Interviewer: The target is the ribosomal silencing factor RsfS from Actinomycetota: MTEPQSLQQSTLERSTQPVREGGGVDDPHALALAIAKVADDLKAQDIVILSVADAVGYADYFVLATGNTDRQTKAVHDNVLKTIKDDERIIPKRVEGVTEATWILMDYLDVVLHVFTPDARDFYRLDRLYGDVPRESFGTPS

The starting binder is a nanobody: QVQLVETGGGLVQPGGSLRLSCTASGFFSLLNLITWYRQAPGKQRELVAVIDLIYGFTNYTDSVRGRFTISRDNTKNMVYLQMNSLKPEDTAVYYCNVNNSDSWGQGTQVTVSS

Folding the sequences together gives this model.
């Protein structure tokens, strides 16, 4: 009784499914990669995925990214919001910092995106605060 | 959401000191970072200092490093900004903020002039 999983059927099912907040996704790492991919496509720099499940208990991953300007950080926010909603039918529970856009936080529960301008990245130093957690870089080094 | 109240501002001469207080109420979540910002008339709000309430990490913007100290009193749920060697350039409305929230208090005015 298993319907075949064709590309057309999968696309239709996702496009018609209700939107929900994150939490309990099947593959939090895949969600983190999807978010990081959007940031990379917008030329965000220093994209890092931190495995924080053992450190914080409320999320599995943080994704950190740097946009050179507040306009680029806001563009990352806008495109992550749209792409994750369209592809995964997930919206964030909470978004903070969009107005000034020097640090934008998008809380998808299982995954939290942090997008900084360079000065904010250096000021808040989340990379160092979670220096002991497993991490992976995403995209081209520069 | 967390509600923050800033107090302790005032008029002070160059070279003087003030201590600002940030009183927090409500729910803390996620990062528990408390940040002091300031905004002079006609300028954008700028970063001053940050403290992490769990790990104790602190940092400062370069223009205040060595003059300002951010600290906490866990027994009173308060964060302080001790401002020493004040300069006219430090004149601004000072705000505290938690986890980069889009919600802002009224702030506290600091005026440094002779």
């Amino acid at each position: 009784m298993t319907e075949p999983q064709s590309l057309q059927q999968s696309t239709l099912e996702r496009s018609t499914q209700p939107v929900r907040e994150g939490g309990g996704v099947d593959d939090p790492h895949a969600l983190a990669l999807a978010i990081a991919k959007v940031a990379d496509d917008l030329k965000a720099q220093d994209i890092v995925i931190l495995s924080v499940a053992d450190a914080v208990g409320y999320a599995d991953y943080f994704v950190l990214a740097t946009g050179n300007t507040d306009r680029q950080t806001k563009a990352v926010h806008d495109n992550v919001l749209k792409t994750i909603k369209d592809d995964e039918r997930i919206i964030p529970k909470r978004v903070e910092g969009v107005t000034e856009a020097t640090w934008i936080l998008m809380d998808y529960l299982d995954v939290v995106l942090h997008v900084f301008t360079p000065d904010a990245r250096d000021f808040y130093r989340l990379d160092r605060l979670y220096g002991d957690v497993p991490r992976e870089s995403f995209g081209t080094p520069s | 959401q967390v509600q923050l109240v800033e107090t302790g501002g005032g008029l002070v001469q160059p070279g003087g000191s003030l201590r600002l207080s940030c009183t927090a109420s409500g729910f803390f979540s996620l990062l528990n970072l408390i940040t002091w910002y300031r905004q002079a008339p006609g300028k954008q709000r700028e970063l001053v200092a940050v403290i992490d309430l769990i790990y104790g990490f602190t940092n400062y913007t370069d223009s205040v490093r060595g003059r300002f100290t951010i600290s906490r009193d866990n027994t009173k749920n308060m964060v302080y900004l001790q401002m020493n060697s004040l300069k006219p350039e430090d004149t601004a409305v000072y705000y505290c903020n938690v986890n980069n929230s889009d919600s802002w208090g009224q702030g506290t005015q600091v005026t440094v002039s002779s």

How does it sit?

Designer: All structures and outcomes here are computed predictions, so real binding may differ. Numbering each chain sequentially, binder Leu31, Leu33 and Asn100, from the CDR1 and CDR3 loops, gather around Trp103 on a target strand. Binder Thr35, Tyr37, Leu47 and Val50 meet the target helix carrying Phe123 and Tyr124, while CDR2 reaches target Leu129.

Interviewer: That is our working design. Its Leu30 touches target Tyr58, Leu105 and Val112, and Leu31 touches Trp103. What do L30Y and L31R do?

Designer: They are predicted to weaken binding. Both new side chains rest on Tyr58 alone, and Arg31 sits near target Arg94. Lost hydrophobic contact and charge repulsion probably contribute.

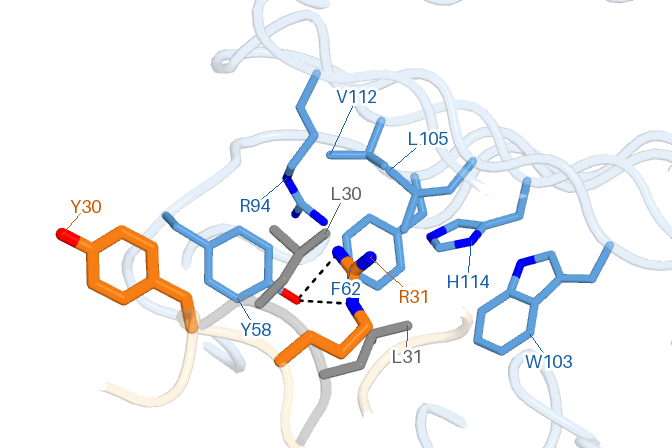
L31R and L30Y, old side chains gray and new orange, with target residues including Tyr58, Arg94 and Trp103 in blue. Throughout, dashed lines are the polar contacts of just the one model drawn; the text goes by what most predictions agree on, which may be fewer bonds.

Interviewer: What about V50I, F57Y and D102S? Val50 contacts target Phe123 and Tyr124, Phe57 contacts Arg125 and Arg128, and Asp102 hydrogen-bonds to Glu96 and Gly97.

Designer: This variant is also predicted to weaken binding. Ile50 keeps its partners, but Tyr57 only grazes the target and Ser102 loses the Gly97 bond. Those losses may outweigh removing a negative charge beside Glu96.

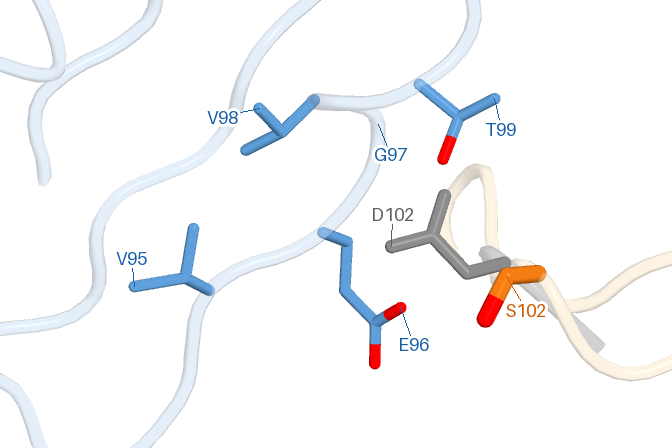
D102S beside target Glu96 and Gly97.

Interviewer: Binder Tyr55 leans on target Leu129, and Asn59 hydrogen-bonds to the backbone of target Phe123. How do Y55F and N59S fare?

Designer: They are predicted to weaken binding sharply. The nanobody can no longer be placed reliably, so contacts cannot explain why.

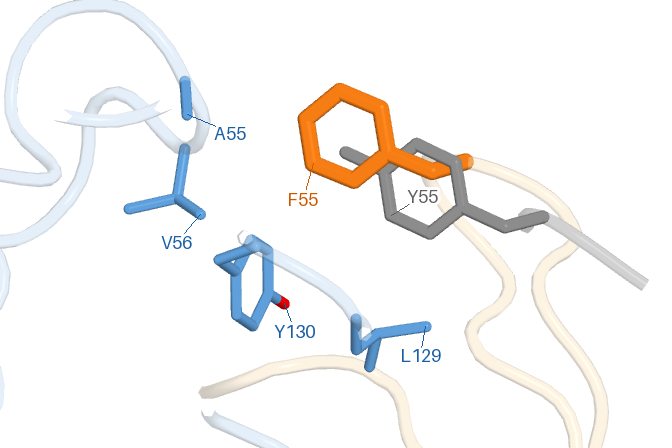
Y55F with target Leu129 and Tyr130.

Interviewer: And L30R with Y55R, replacing the leucine on target Tyr58, Leu105 and Val112 and the tyrosine on Leu129?

Designer: The pair is predicted to strengthen binding and enters the working design. Arg30 forms a salt bridge with target Asp107, and Arg55 with target Asp132. Both also hydrogen-bond to target backbone. Arginine's length probably lets it lie along Tyr58 or Leu129 while reaching an acid.

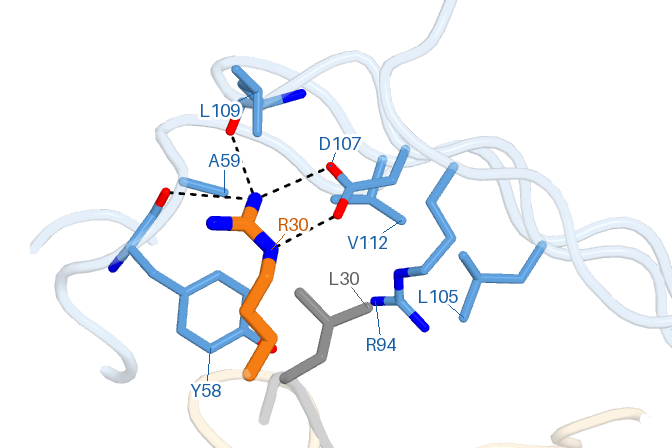
L30R among target Tyr58, Asp107 and Leu109.

Interviewer: Binder Asp52 touches target Leu129, while Asn99 just brushes Glu96, Trp103 and Leu105. What follows from D52S and N99A?

Designer: Binding is predicted to weaken greatly. Ser52 still meets Leu129 and Ala99 meets Trp103, though binder Arg30 loses target Leu109. These modest changes hardly explain so large a drop.

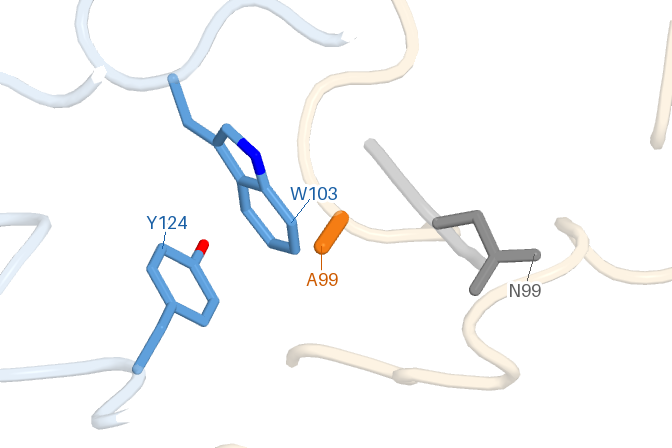
N99A with target Trp103 and Tyr124.

Interviewer: Take L31G, L33M and N100D. Leu31 now contacts target Tyr58, Phe62, Trp103 and His114. Leu33 and Asn100 touch Trp103, with Asn100 bonding to its backbone.

Designer: Together they are predicted to weaken binding severely. Met33 adds target Leu126, but Gly31 holds no stable contact and Asp100 loses the backbone bond. Glycine likely leaves a gap, and aspartate lacks asparagine's hydrogen-bond donor.

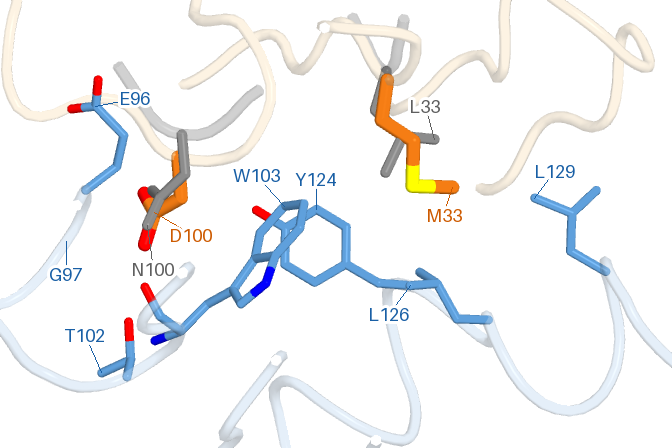
N100D and L33M around target Trp103 and Leu126.

Interviewer: What if R30I accompanies D52S? Arg30 engages target Tyr58, Asp107 and Leu109, and Asp52 touches Leu129.

Designer: Much weaker binding is predicted. Ile30 reaches target Leu105 but gives up the salt bridge and Leu109, while Ser52 keeps Leu129. Losing the charge pair plausibly hurts, though D52S may share the blame.

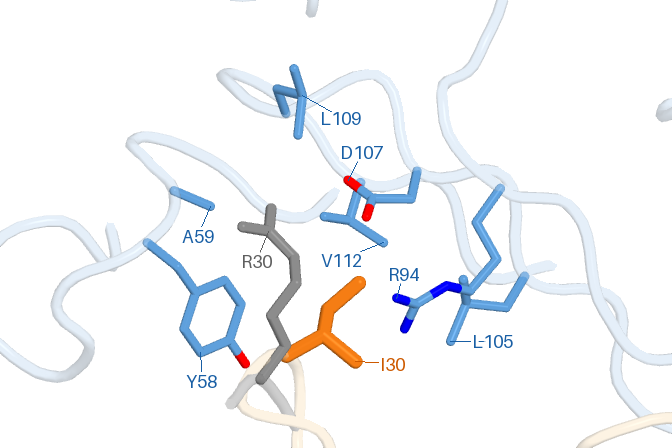
R30I near target Tyr58, Leu105 and Asp107.

Interviewer: Consider S29Y, R30N and F57H. Ser29 skims target Tyr58, Arg30 pairs with Asp107, and Phe57 now lies against Arg125 and Leu129.

Designer: That set is predicted to weaken binding. Tyr29 scarcely reaches target Arg94, and His57 retains only Leu129. Asn30 hydrogen-bonds to Asp107, probably a poor substitute for a salt bridge.

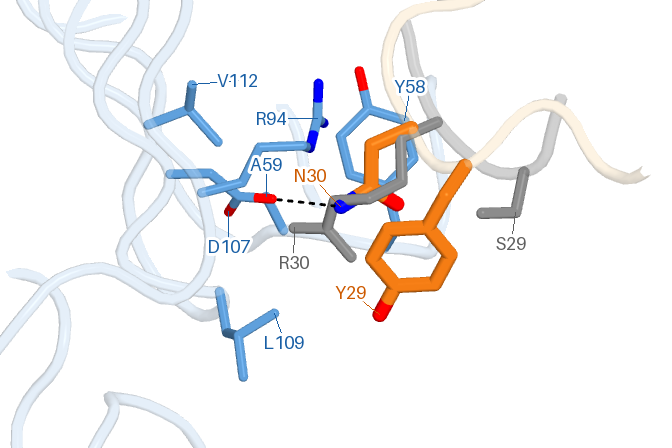
R30N and S29Y with target Tyr58, Arg94 and Asp107.

Interviewer: How about L31V and N99R, where Leu31 nestles among the target's aromatic rings and Asn99 lightly meets Glu96, Trp103 and Leu105?

Designer: They are predicted to weaken binding substantially. Arg99 gains a salt bridge to Glu96, but Val31 loses the rings and only grazes target Arg94. The new charge pair apparently cannot make up for that.

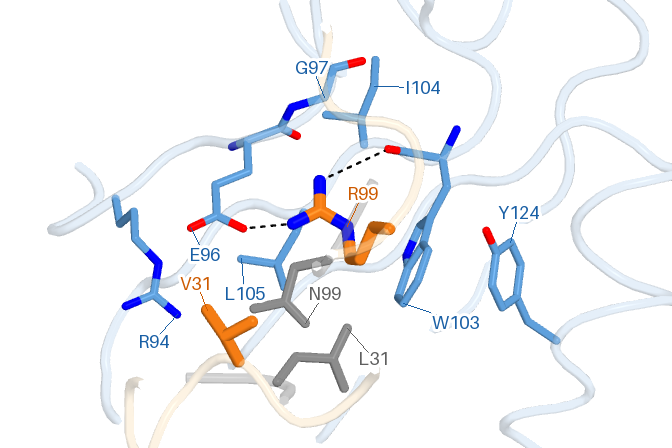
N99R and L31V near target Arg94, Glu96 and Trp103, with the old binder overlaid on the new pose.

Interviewer: And S29T with N59S? Ser29 is at the edge of target Tyr58, and Asn59 bonds to the Phe123 backbone.

Designer: Predicted binding weakens drastically, and no dependable pose emerges. Both variants containing N59S behave this way, suggesting serine is too short for an important bond, although neither isolates that edit.

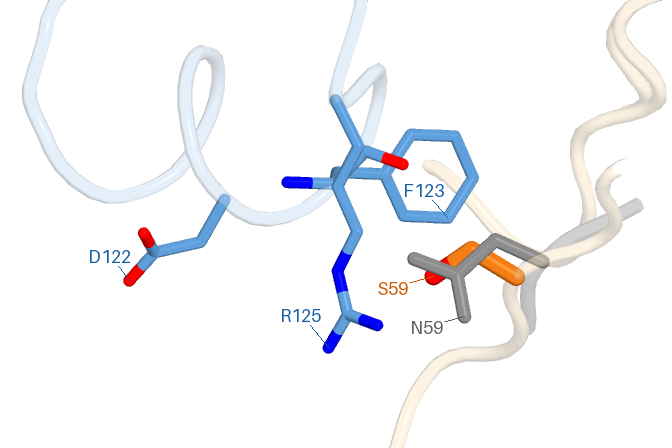
N59S near target Phe123, with the variant overlaid on the earlier design's pose.

Interviewer: What comes of S29A, L33F and N100P? Ser29 skims target Tyr58, Leu33 touches Trp103, and Asn100 bonds to its backbone.

Designer: Predicted binding is essentially unchanged, so the working design stays. Phe33 adds target Leu126 and Leu129, and Pro100 adds Glu96 and Leu105. However, the backbone bond disappears and binder Thr35 leaves target Tyr124, so gains and losses may cancel.

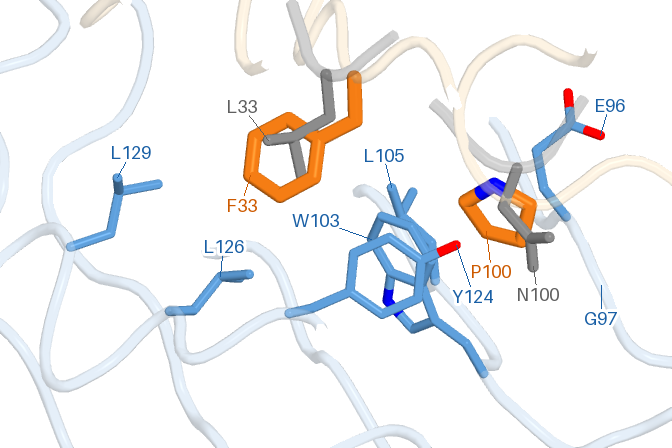
N100P and L33F with target Trp103, Leu105 and Leu129.

Interviewer: Binder Leu31, Asn99 and Asn100 all border target Trp103, Asn99 only loosely. What about L31M, N99V and N100M?

Designer: These edits are predicted to weaken binding greatly. All three new residues touch Trp103, but the bonds from position 31 to target Tyr58 and from 100 to Trp103 vanish, and binder Arg30 and Thr35 lose contacts. Extra hydrophobic surface seems to come at the expense of fit.

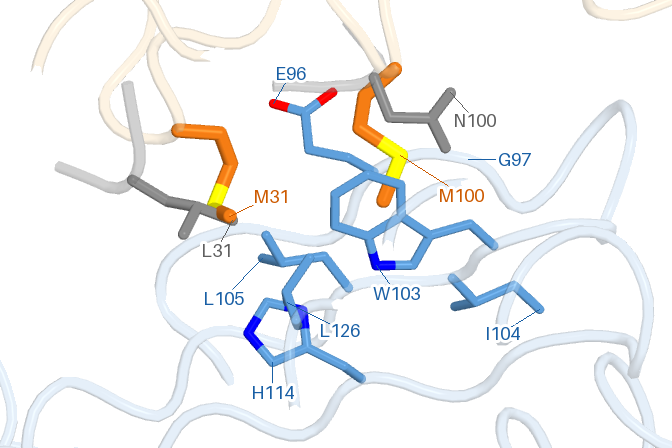
L31M and N100M around target Trp103, Leu105 and His114.

Interviewer: Suppose N100M comes with D52N and R55F. Asn100 holds target Trp103, Asp52 touches Leu129, and Arg55 spans Leu129, Tyr130 and Asp132.

Designer: The prediction is far weaker binding. Phe55 keeps only Tyr130, Asn52 makes faint contact, and Met100 touches Trp103 without the bond. Losing several polar anchors, including the Asp132 salt bridge, is a likely cause.

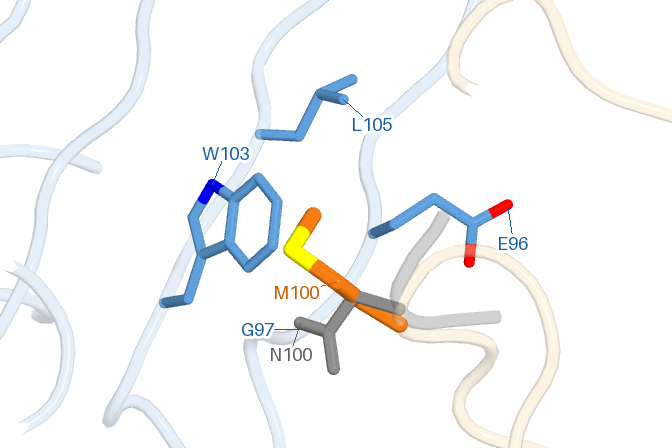
N100M beside target Glu96 and Trp103.

Interviewer: How do R30T and L33I compare, given Arg30's hold on target Tyr58, Asp107 and Leu109, and Leu33's on Trp103?

Designer: They are predicted to weaken binding by a wide margin. Ile33 adds target Tyr124, but binder Leu47 loses it. Thr30 hydrogen-bonds to Asp107 and misses Leu109, again suggesting that arginine's charge and reach matter.

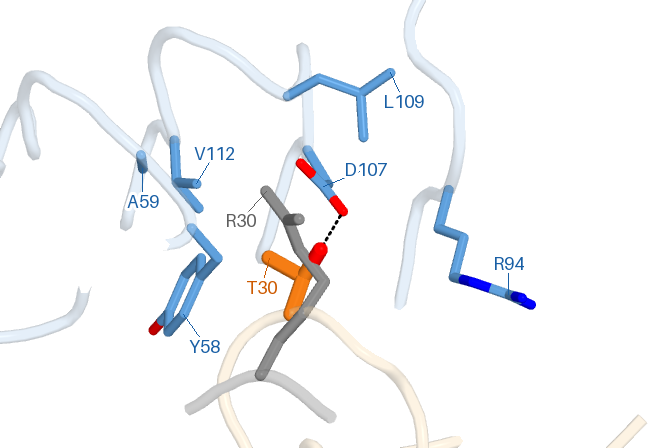
R30T with target Tyr58, Asp107 and Leu109.

Interviewer: And I54S, F57Y and N100P? Ile54 has no lasting contact, Phe57 rests on target Arg125 and Leu129, and Asn100 bonds to Trp103.

Designer: This variant is predicted to strengthen binding and becomes the working design. Ser54 grazes target Tyr130, while Tyr57 bonds to the Phe123 backbone and lies against Tyr124 and Leu129. Pro100 covers target Glu96, Trp103 and Leu105, and binder Asp102 gains bonds to target Val98 and Thr99. Proline may stiffen CDR3 helpfully, but F57Y and N100P each appeared earlier in variants that brought no gain, so credit belongs to the combination.

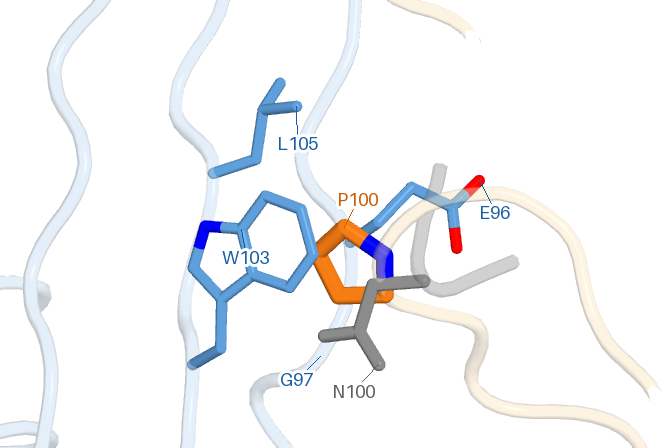
N100P against target Glu96, Trp103 and Leu105.

Interviewer: Which design comes out best overall?

Designer: The one carrying L30R, I54S, Y55R, F57Y and N100P. It is predicted to bind far more strongly than the start, with moderate confidence in the interface.

Its sequence is: QVQLVETGGGLVQPGGSLRLSCTASGFFSRLNLITWYRQAPGKQRELVAVIDLSRGYTNYTDSVRGRFTISRDNTKNMVYLQMNSLKPEDTAVYYCNVNPSDSWGQGTQVTVSS

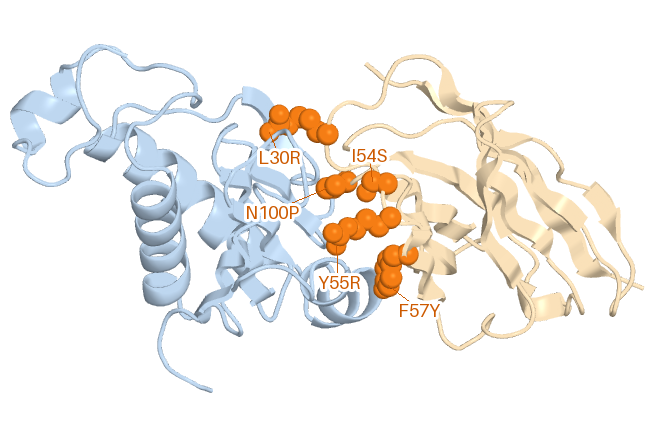
The final complex, target pale blue and binder pale orange, with side chains that differ from the start as orange spheres.

Interviewer: So what does this target want from a binder?

Designer: The predictions favor a hydrophobic center flanked by polar anchors. Arginines at binder positions 30 and 55 reach target Asp107 and Asp132. Binder Leu31, Leu33 and Pro100 cover target Trp103, with binder Asp102 bonding to the neighboring loop. Binder Thr35, Tyr37, Leu47 and Val50 hold the helix, while Tyr57 and Asn59 supply hydrogen bonds to the backbone of target Phe123.

They disfavor variants that replace binder Leu31 or Asp52, shorten Asn59, or exchange either arginine for a neutral residue. Because the edits always come in groups, each of these single-position preferences remains an inference.